Changing a minibinder for a glycosyltransferase 25 family member

The target, a glycosyltransferase 25 family member: MQSLIIHMATAHARKANVETLCQTLPDARVVDAESGEECVTRPGDLHTPNYPFAMNKGEIGCTRSHRKCWQWIVDQDVEYALICEDDLSIDHAIWKQAMGLVAQHANANSFIRLPAKARDKSIKNIDTNGVARLFVPKTIGLQTVCQVVGKNAAKALLKATEELDRPVDTLLQMHWVHGQKIHTIFPNGVKELTQELGGSTIQKKTITGQKLSREIKRKWYRWLVGSKPQEA

The starting binder, 78 residues long: QSFTGAEPAAMYREILREMFRALREEAAANGIEFIPGDENGDGESGKITDDEPDTDLSRFVNRHFAKIMKRFRAAKAQ

Predicted starting complex, target first:
């Protein structure tokens, strides 16, 4: 299995971690991340439900970087590959169990999420290896830190993302758009190195209509997505 | 099927109306200043995440959204 590590060459603080990932991951190579500058995006109206927010530069860059990896899989005609971001670490014991499930189950049609956090809820258990569990999530979780992607899934995702109207992780939730059945392995040994938790600041007791509207839009979008579960 | 493939404008407007009314009532009762700002920040900054911030506003929205959606589900089942 070949591995693609998305890394921006100018992100020197992560270089040591990328070198560690290259030593850990099977047949690893670095893919230069896209910056998201000068990219034309659409309002969030290409697919239902509509996406309520504008994409930022980081989200555009992330989406384009994943499309670059999918294109590599198609161009190289490999059956599947591992795609990961550059800011994670690997627990080797659990990772070995997760990779055993990948070796047994991955194929050209696969998209297997390896999320850092236990948010995906199973609607069908497929297999286990030690503590690692392969399952079909009800609602596909956000973030794209680590996944195994087959060449046919990559082709379909390239088609679904020809125009950009939302972050890639929110597009991946839309199995009714891209036609891919998403699987999850958890636990899997992936751990995020950097997590920015929004610190609670003591706030004035002032609430704006814009803040309320944003929270309602967020809740409404999540509800609409959650109402379209995967089938087992 | 459900109405998950389309955004029903009437439902969304009712959710907005009810939550803005409820916030004005709670703000007055608890000494919270509500600034009726601009209505829609469509296409403005925001992010969909799996984590919800544990703030007073987020908890308010979650409570009222659940009540409203429960009423919609009950009405649809009729």
């Amino acid at each position: 299995m070949q591995s693609l590590i998305i890394h921006m060459a100018t992100a020197h603080a992560r270089k040591a971690n990328v070198e560690t990932l290259c030593q850990t991951l099977p047949d690893a190579r670095v893919v230069d991340a896209e910056s998201g500058e000068e990219c034309v995006t659409r309002p969030g109206d290409l697919h239902t439900p509509n996406y309520p927010f504008a994409m930022n530069k980081g989200e555009i860059g992330c989406t384009r970087s994943h499309r670059k990896c999918w294109q590599w899989i198609v161009d190289q005609d490999v059956e599947y590959a591992l795609i990961c971001e550059d800011d994670l670490s690997i627990d080797h014991a659990i990772w070995k169990q997760a990779m055993g499930l990948v070796a047994q189950h991955a194929n050209a049609n696969s998209f297997i999420r390896l999320p850092a956090k236990a948010r995906d809820k199973s609607i069908k258990n497929i297999d286990t290896n030690g503590v690692a569990r392969l399952f079909v999530p009800k609602t596909i979780g956000l973030q794209t830190v680590c996944q195994v992607v087959g060449k046919n899934a990559a082709k379909a995702l390239l088609k679904a993302t020809e125009e950009l109207d939302r972050p890639v992780d929110t597009l991946l939730q839309m199995h009714w758009v891209h036609g891919q059945k998403i699987h999850t392995i958890f636990p899997n040994g992936v751990k995020e190195l950097t997590q920015e938790l929004g610190g609670s600041t003591i706030q004035k007791k002032t609430i704006t209509g814009q803040k309320l509207s944003r929270e309602i839009k967020r809740k409404w979008y999540r509800w609409l997505v959650g109402s379209k579960p995967q089938e087992a | 099927q459900s109405f998950t493939g389309a955004e029903p404008a009437a439902m969304y407007r009712e959710i907005l109306r009810e939550m803005f009314r409820a916030l004005r009532e709670e703000a007055a009762a608890n000494g919270i200043e509500f600034i009726p700002g601009d209505e829609n920040g469509d296409g403005e900054s925001g992010k969909i995440t799996d984590d919800e911030p544990d703030t007073d506003l987020s908890r308010f929205v979650n409570r009222h959204f659940a009540k409203i959606m429960k009423r919609f589900r009950a009405a649809k089942a009729q």

The site centres on a target helix, G209 to L224, and the short strand before it. The binder's two helices cover target L212, I216, W220 and W223, while its strand pairs with the target backbone around I207. A long binder loop reaches target Y51, F53 and Y221 and the basic residues R119, K219 and R222.

All structures and effects described here are computed predictions, not measurements.

1. How do L16->M and E44->V affect the predicted favourability of binding? It goes up, and this variant becomes the parent sequence. M16 keeps leucine's contact with target I216 and also reaches S213. V44 trades glutamate's hydrogen bonds to target A54 and Q210 for packing against Q210 and R214. The added packing may outweigh the lost bonds, though either change could be responsible.

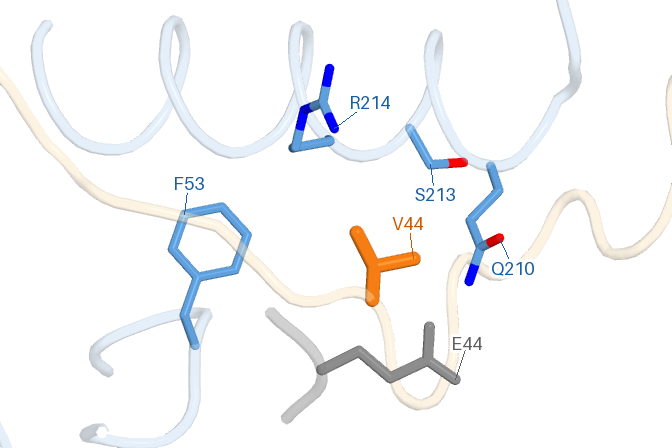
E44->V near target F53, Q210, S213 and R214, with the old side chain gray, the new one orange and target residues blue. In every panel, a dashed line is a polar contact in that particular model; the text goes by what most predictions agree on, which may be fewer bonds.

2. Could you say whether the binder is expected to attach better after F20->V and I48->R? No, it is predicted to attach far less well. F20 covers target G209, L212 and I216, whereas the smaller valine only grazes L212. I48 nestles among target Y51, F53, L142, R218 and Y221, but arginine merely brushes L142, and the binder shifts. That largely nonpolar pocket probably suits a charge poorly.

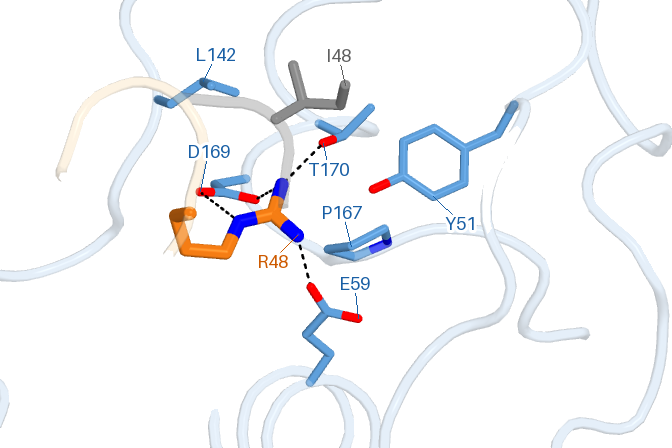
I48->R near target Y51, E59 and L142, with the old binder overlaid on the new pose.

3. True or false: the variant with A9->E and K47->Y is predicted to bind less tightly than the parent sequence? False; modelled binding is roughly equal, and the parent stays. Neither alanine nor glutamate at binder position 9 has a steady target contact. Position 47 bonds to target R218 through its backbone, which tyrosine supplies as readily as lysine.

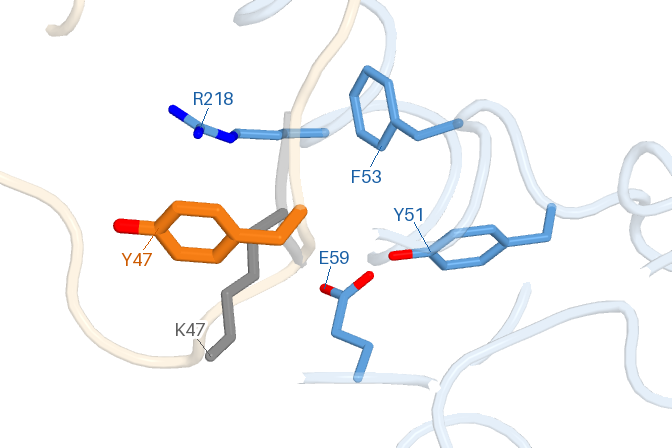
K47->Y with target Y51, F53, E59 and R218.

4. Are M16->R and F20->W worth making? Probably not; binding is predicted to fall. R16 gives up methionine's packing on target S213 and only skims I216. W20 still covers target G209 and L212 but loses I216. Both changes thus withdraw from the same hydrophobic side chain, a plausible cause of the decline.

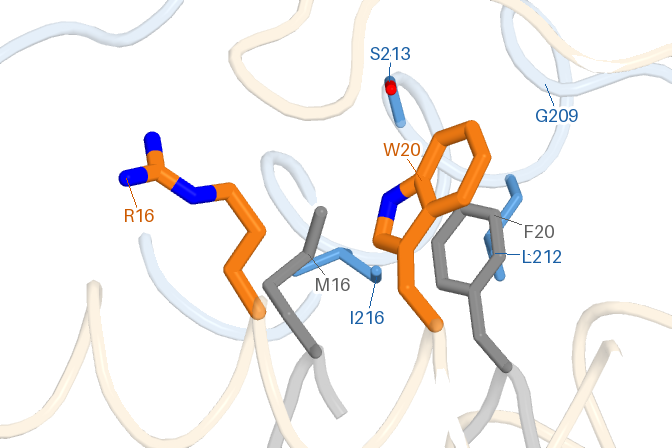
F20->W and M16->R with target G209, L212, S213 and I216.

5. What do I48->F and V61->L do to the computed favourability of binding? It drops sharply. F48 occupies much the same pocket as isoleucine, exchanging target L142 for R222. L61 retains target E215 but loses valine's contact with K219, and binder T49 and D51 lose their hydrogen bonds to target R218. Both replacements remain hydrophobic, so size or shape may be the trouble.

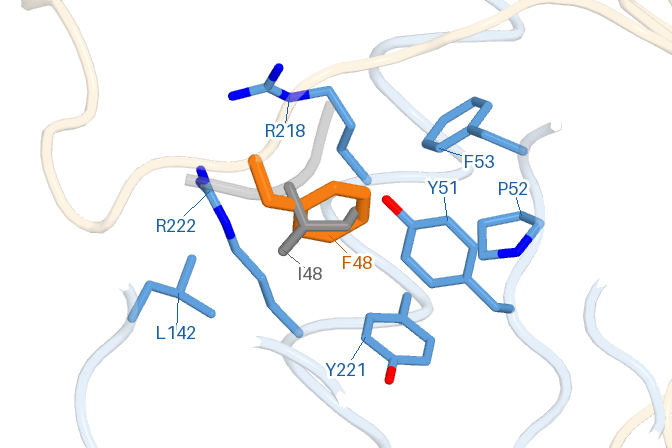
I48->F among target Y51, F53, L142, R218, Y221 and R222.

6. Should the binder attach better after M11->I and E52->I? No, predicted attachment is much weaker. I11 rests on target W220, as methionine does. E52, however, forms salt bridges with target K219 and R222, and the uncharged isoleucine finds no lasting partner. Losing those charge pairs is the likelier explanation.

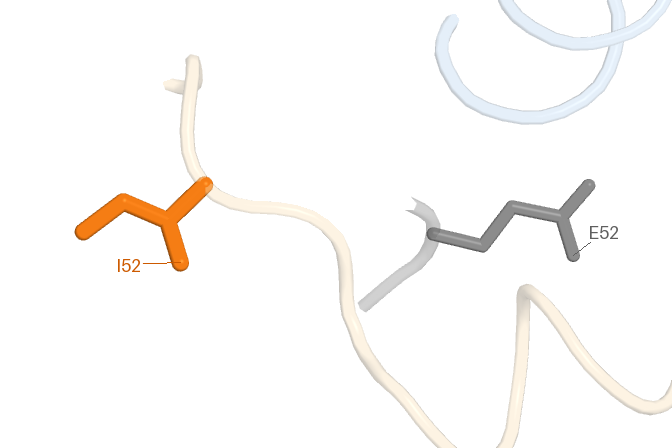
E52->I with the old binder overlaid on the new pose and no target residue near enough to draw.

7. True or false: N40->D with D50->Y loosens predicted binding? True, and by a wide margin. In the parent sequence, N40 lightly touches target S213 and K217, while D50 fits against R119, G141 and L142 and hydrogen-bonds to the L142 backbone. The variant cannot be placed reliably, so its contacts are unknown. Tyrosine may be too bulky for aspartate's niche.

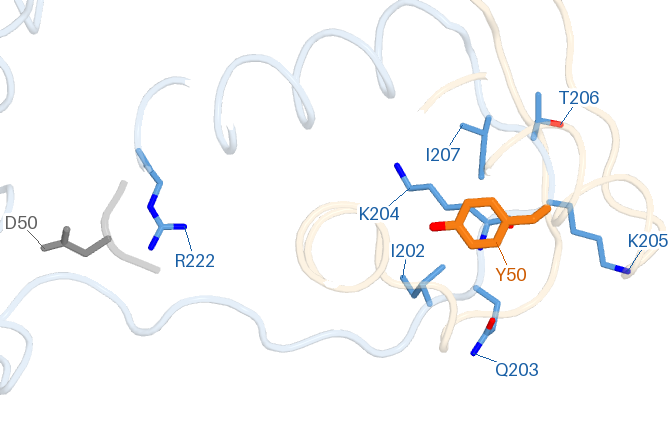
D50->Y with the variant overlaid on the earlier pose, beside target I202 to I207 and R222.

8. Would I15->A and E52->D be worthwhile? Probably not; a large loss of binding is predicted. Alanine no longer reaches target W220 as I15 does. D52 keeps the salt bridges to target K219 and R222 but, being one carbon shorter, loses glutamate's packing on R222. Either shortening could contribute.

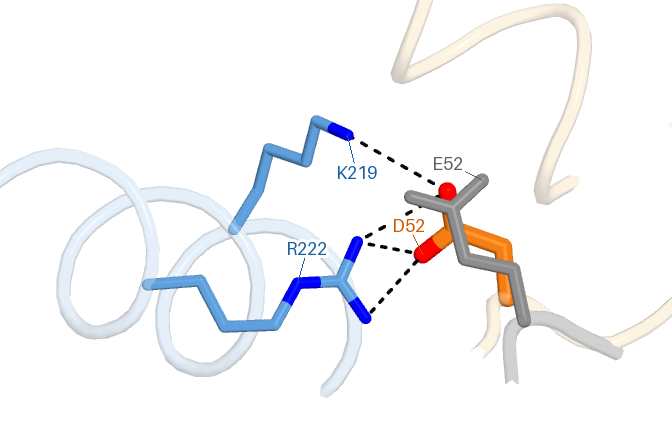
E52->D with target K219 and R222.

9. How does predicted binding respond to K47->Y and D50->Y? It becomes far less favourable. The binder moves, giving up position 47's bond to target R218 and position 50's hold around L142. Y50 now lies against target I207, which Y47 only grazes. Since K47->Y is tolerated in step 3 and D50->Y also features in step 7, suspicion falls on the change at position 50.

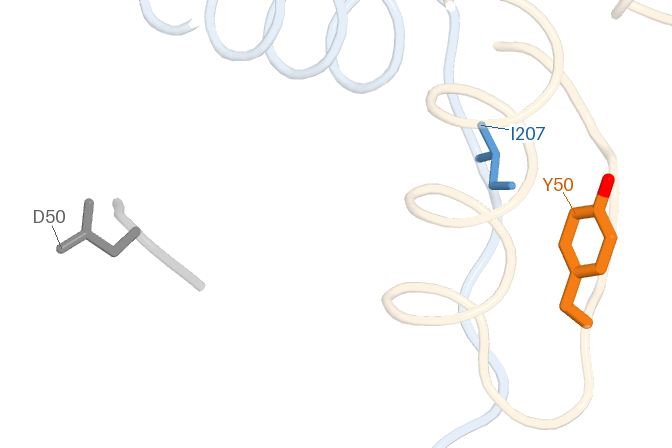
D50->Y beside target I207, with the old binder overlaid on the new pose.

10. Is better attachment expected after Y12->I and E52->D? No, the modelled binder attaches less well. I12 keeps tyrosine's contact with target W220 and adds L46. D52 pairs only with target R222, where glutamate also reaches K219. Together with step 8, this suggests that length matters alongside charge, although E52->D is not tested alone.

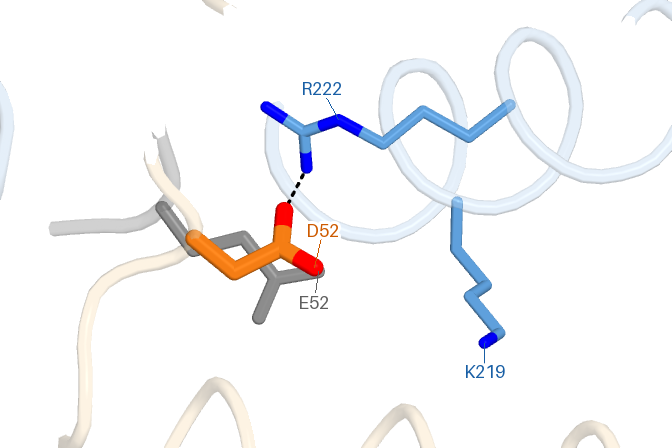
E52->D beside target K219 and R222.

11. True or false: P8->K with M11->L is predicted to bind less tightly than the parent sequence? True, computed binding is weaker. Where proline hardly meets target W220, K8 lies against H47, W220 and L224 and bonds to the H47 backbone. L11 keeps target W220 and adds W223. These gains do not explain the decline, though losses elsewhere might: binder I48 leaves target L142, and binder T49 loses its bond to target R218.

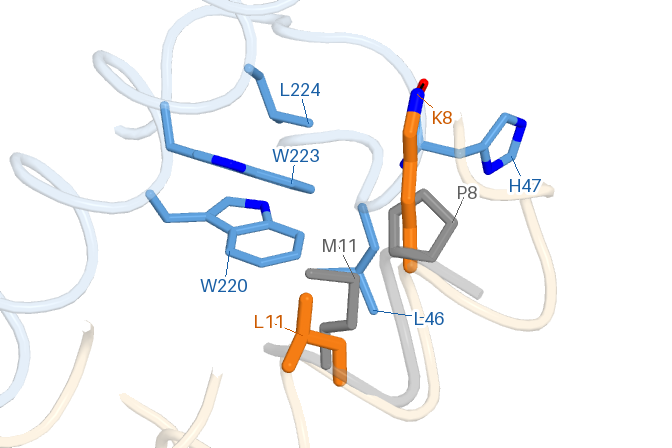
P8->K and M11->L with target H47, W220, W223 and L224.

12. Is it worth trying I48->K and D50->S? Probably not; binding is predicted to fall steeply. Neither new residue holds a steady contact, so both the aromatic pocket and the niche by target R119 and L142 lose their partners, and the binder repositions. The original pair seems to anchor the loop.

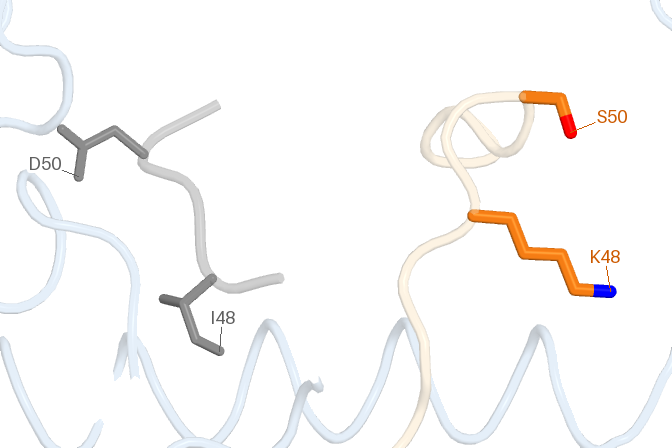
I48->K and D50->S with the old binder overlaid on the new pose and no target residue near enough to draw.

13. How is the modelled favourability of binding affected by Y12->K and I48->Q? It goes down. K12 touches target W220, as tyrosine does. Q48 leaves isoleucine's pocket and hydrogen-bonds to target R214, while the binder shifts and its K47 and T49 lose their bonds to target R218. A polar contact appears to be a poor substitute for filling the pocket.

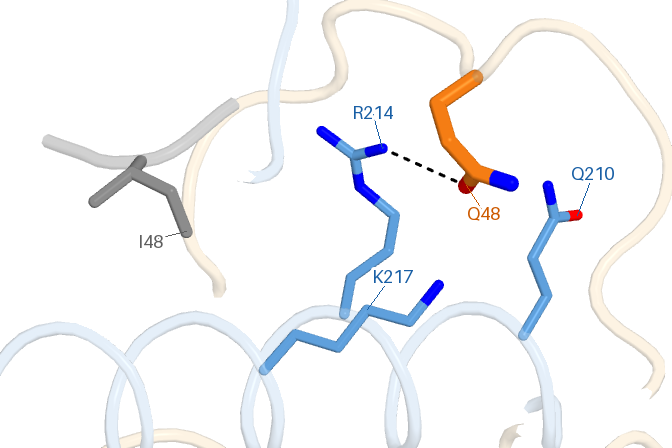
I48->Q near target Q210, R214 and K217, with the old binder overlaid on the new pose.

14. Could you say whether F34->Y and P53->I should help the binder attach? No, it is predicted to attach far less well. F34 spans target I207, T208 and G209, but tyrosine keeps only G209 as the binder moves. Position 53 swaps a faint touch on target R218 for one on E215. The added hydroxyl may fit badly, or the loop may need proline's rigidity.

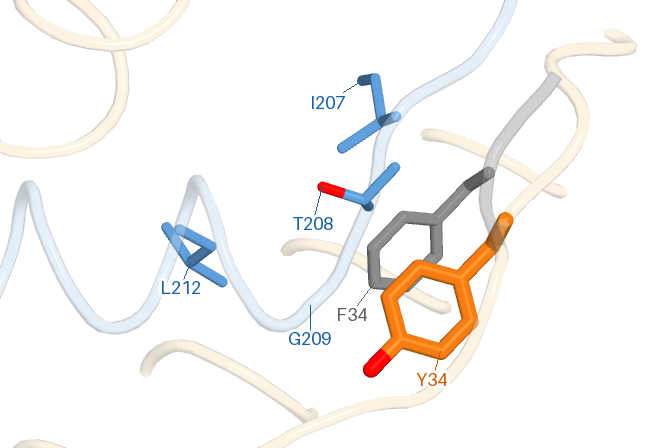
F34->Y with target I207, T208, G209 and L212.

15. True or false: P8->K with F20->H weakens predicted binding? False; modelled binding is tighter, and both changes enter the parent sequence. K8 turns proline's glancing contact into packing on target W220 and L224. H20 loses phenylalanine's contact with target I216 but keeps G209 and L212 and hydrogen-bonds to S213. A compact polar ring may suit this spot, though the credit cannot be divided, and step 11 shows that K8 does not guarantee a gain.

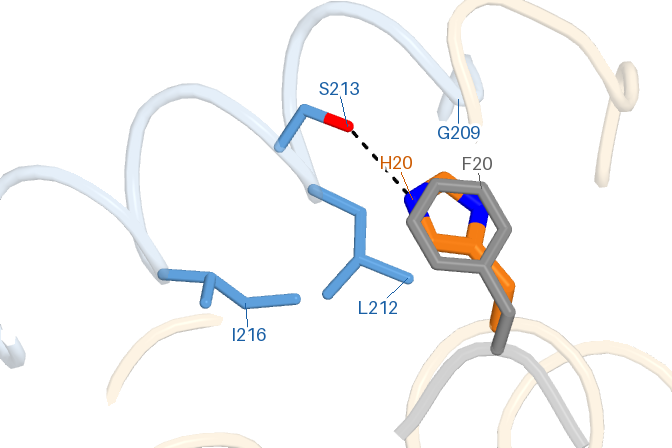
F20->H with target G209, L212, S213 and I216.

16. What about G5->E and I68->L, are they worth it? Probably, yes. A gain in binding is predicted, and both are carried forward. E5 just brushes target T48, where glycine has no steady contact, and position 68 has none before or after. These contacts hardly explain the gain. It may be indirect, since binder L23 regains target I207 and the backbone of binder G43 bonds to target K217.

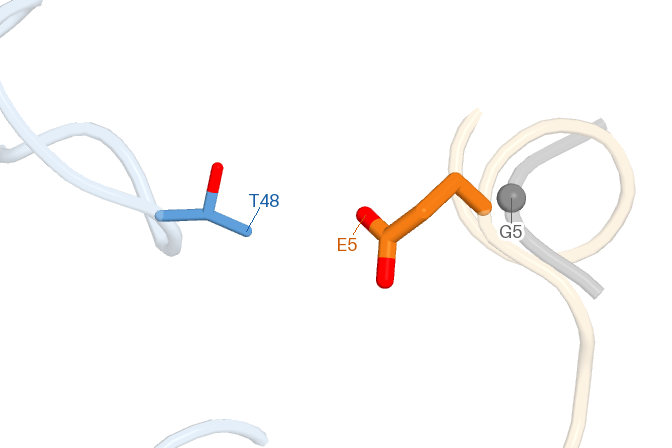
G5->E beside target T48.

The best design comes from step 16. It carries G5->E, P8->K, L16->M, F20->H, E44->V and I68->L, and is predicted to bind far better than the starting binder, with a confidently modelled interface.

Its sequence: QSFTEAEKAAMYREIMREMHRALREEAAANGIEFIPGDENGDGVSGKITDDEPDTDLSRFVNRHFAKLMKRFRAAKAQ

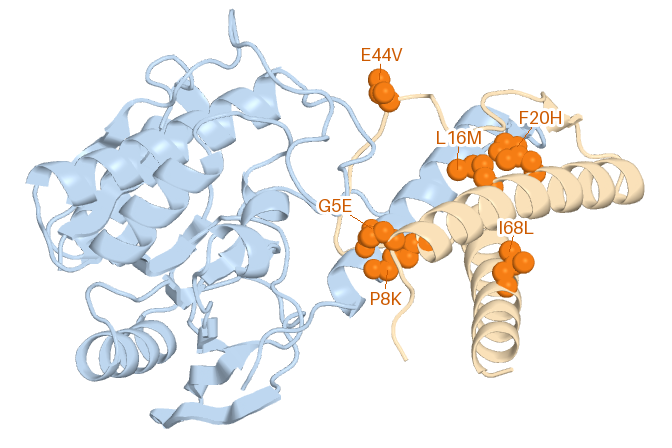
The whole final complex, with the target pale blue, the binder pale orange and side chains that differ from the start as orange spheres.

What does this target want from a binder? The predictions favor broad hydrophobic cover along its helix: binder M11, Y12 and I15 on target W220, binder M16, M19 and V61 on target I216, binder L23, L57 and F60 on target L212, and binder F3, F65 and M69 on target W223. Binder E33 and I35 supply backbone pairing with the target strand, and F34 packs alongside. Histidine at binder position 20, paired with lysine at 8, is favored, as is methionine at 16 with valine at 44.

In the binder's long loop, the predictions favor isoleucine at 48 for the aromatic pocket, a small acidic aspartate at 50 beside target R119 and L142, and glutamate at 52 to reach target K219 and R222. Because the changes come in pairs, advice on any single position remains an inference. With that caution, the predictions argue against charged, polar or larger residues at binder position 48, tyrosine or serine at 50, shorter or uncharged side chains at 52, valine or tryptophan at 20, and changes that strip packing from positions 15, 16 or 34.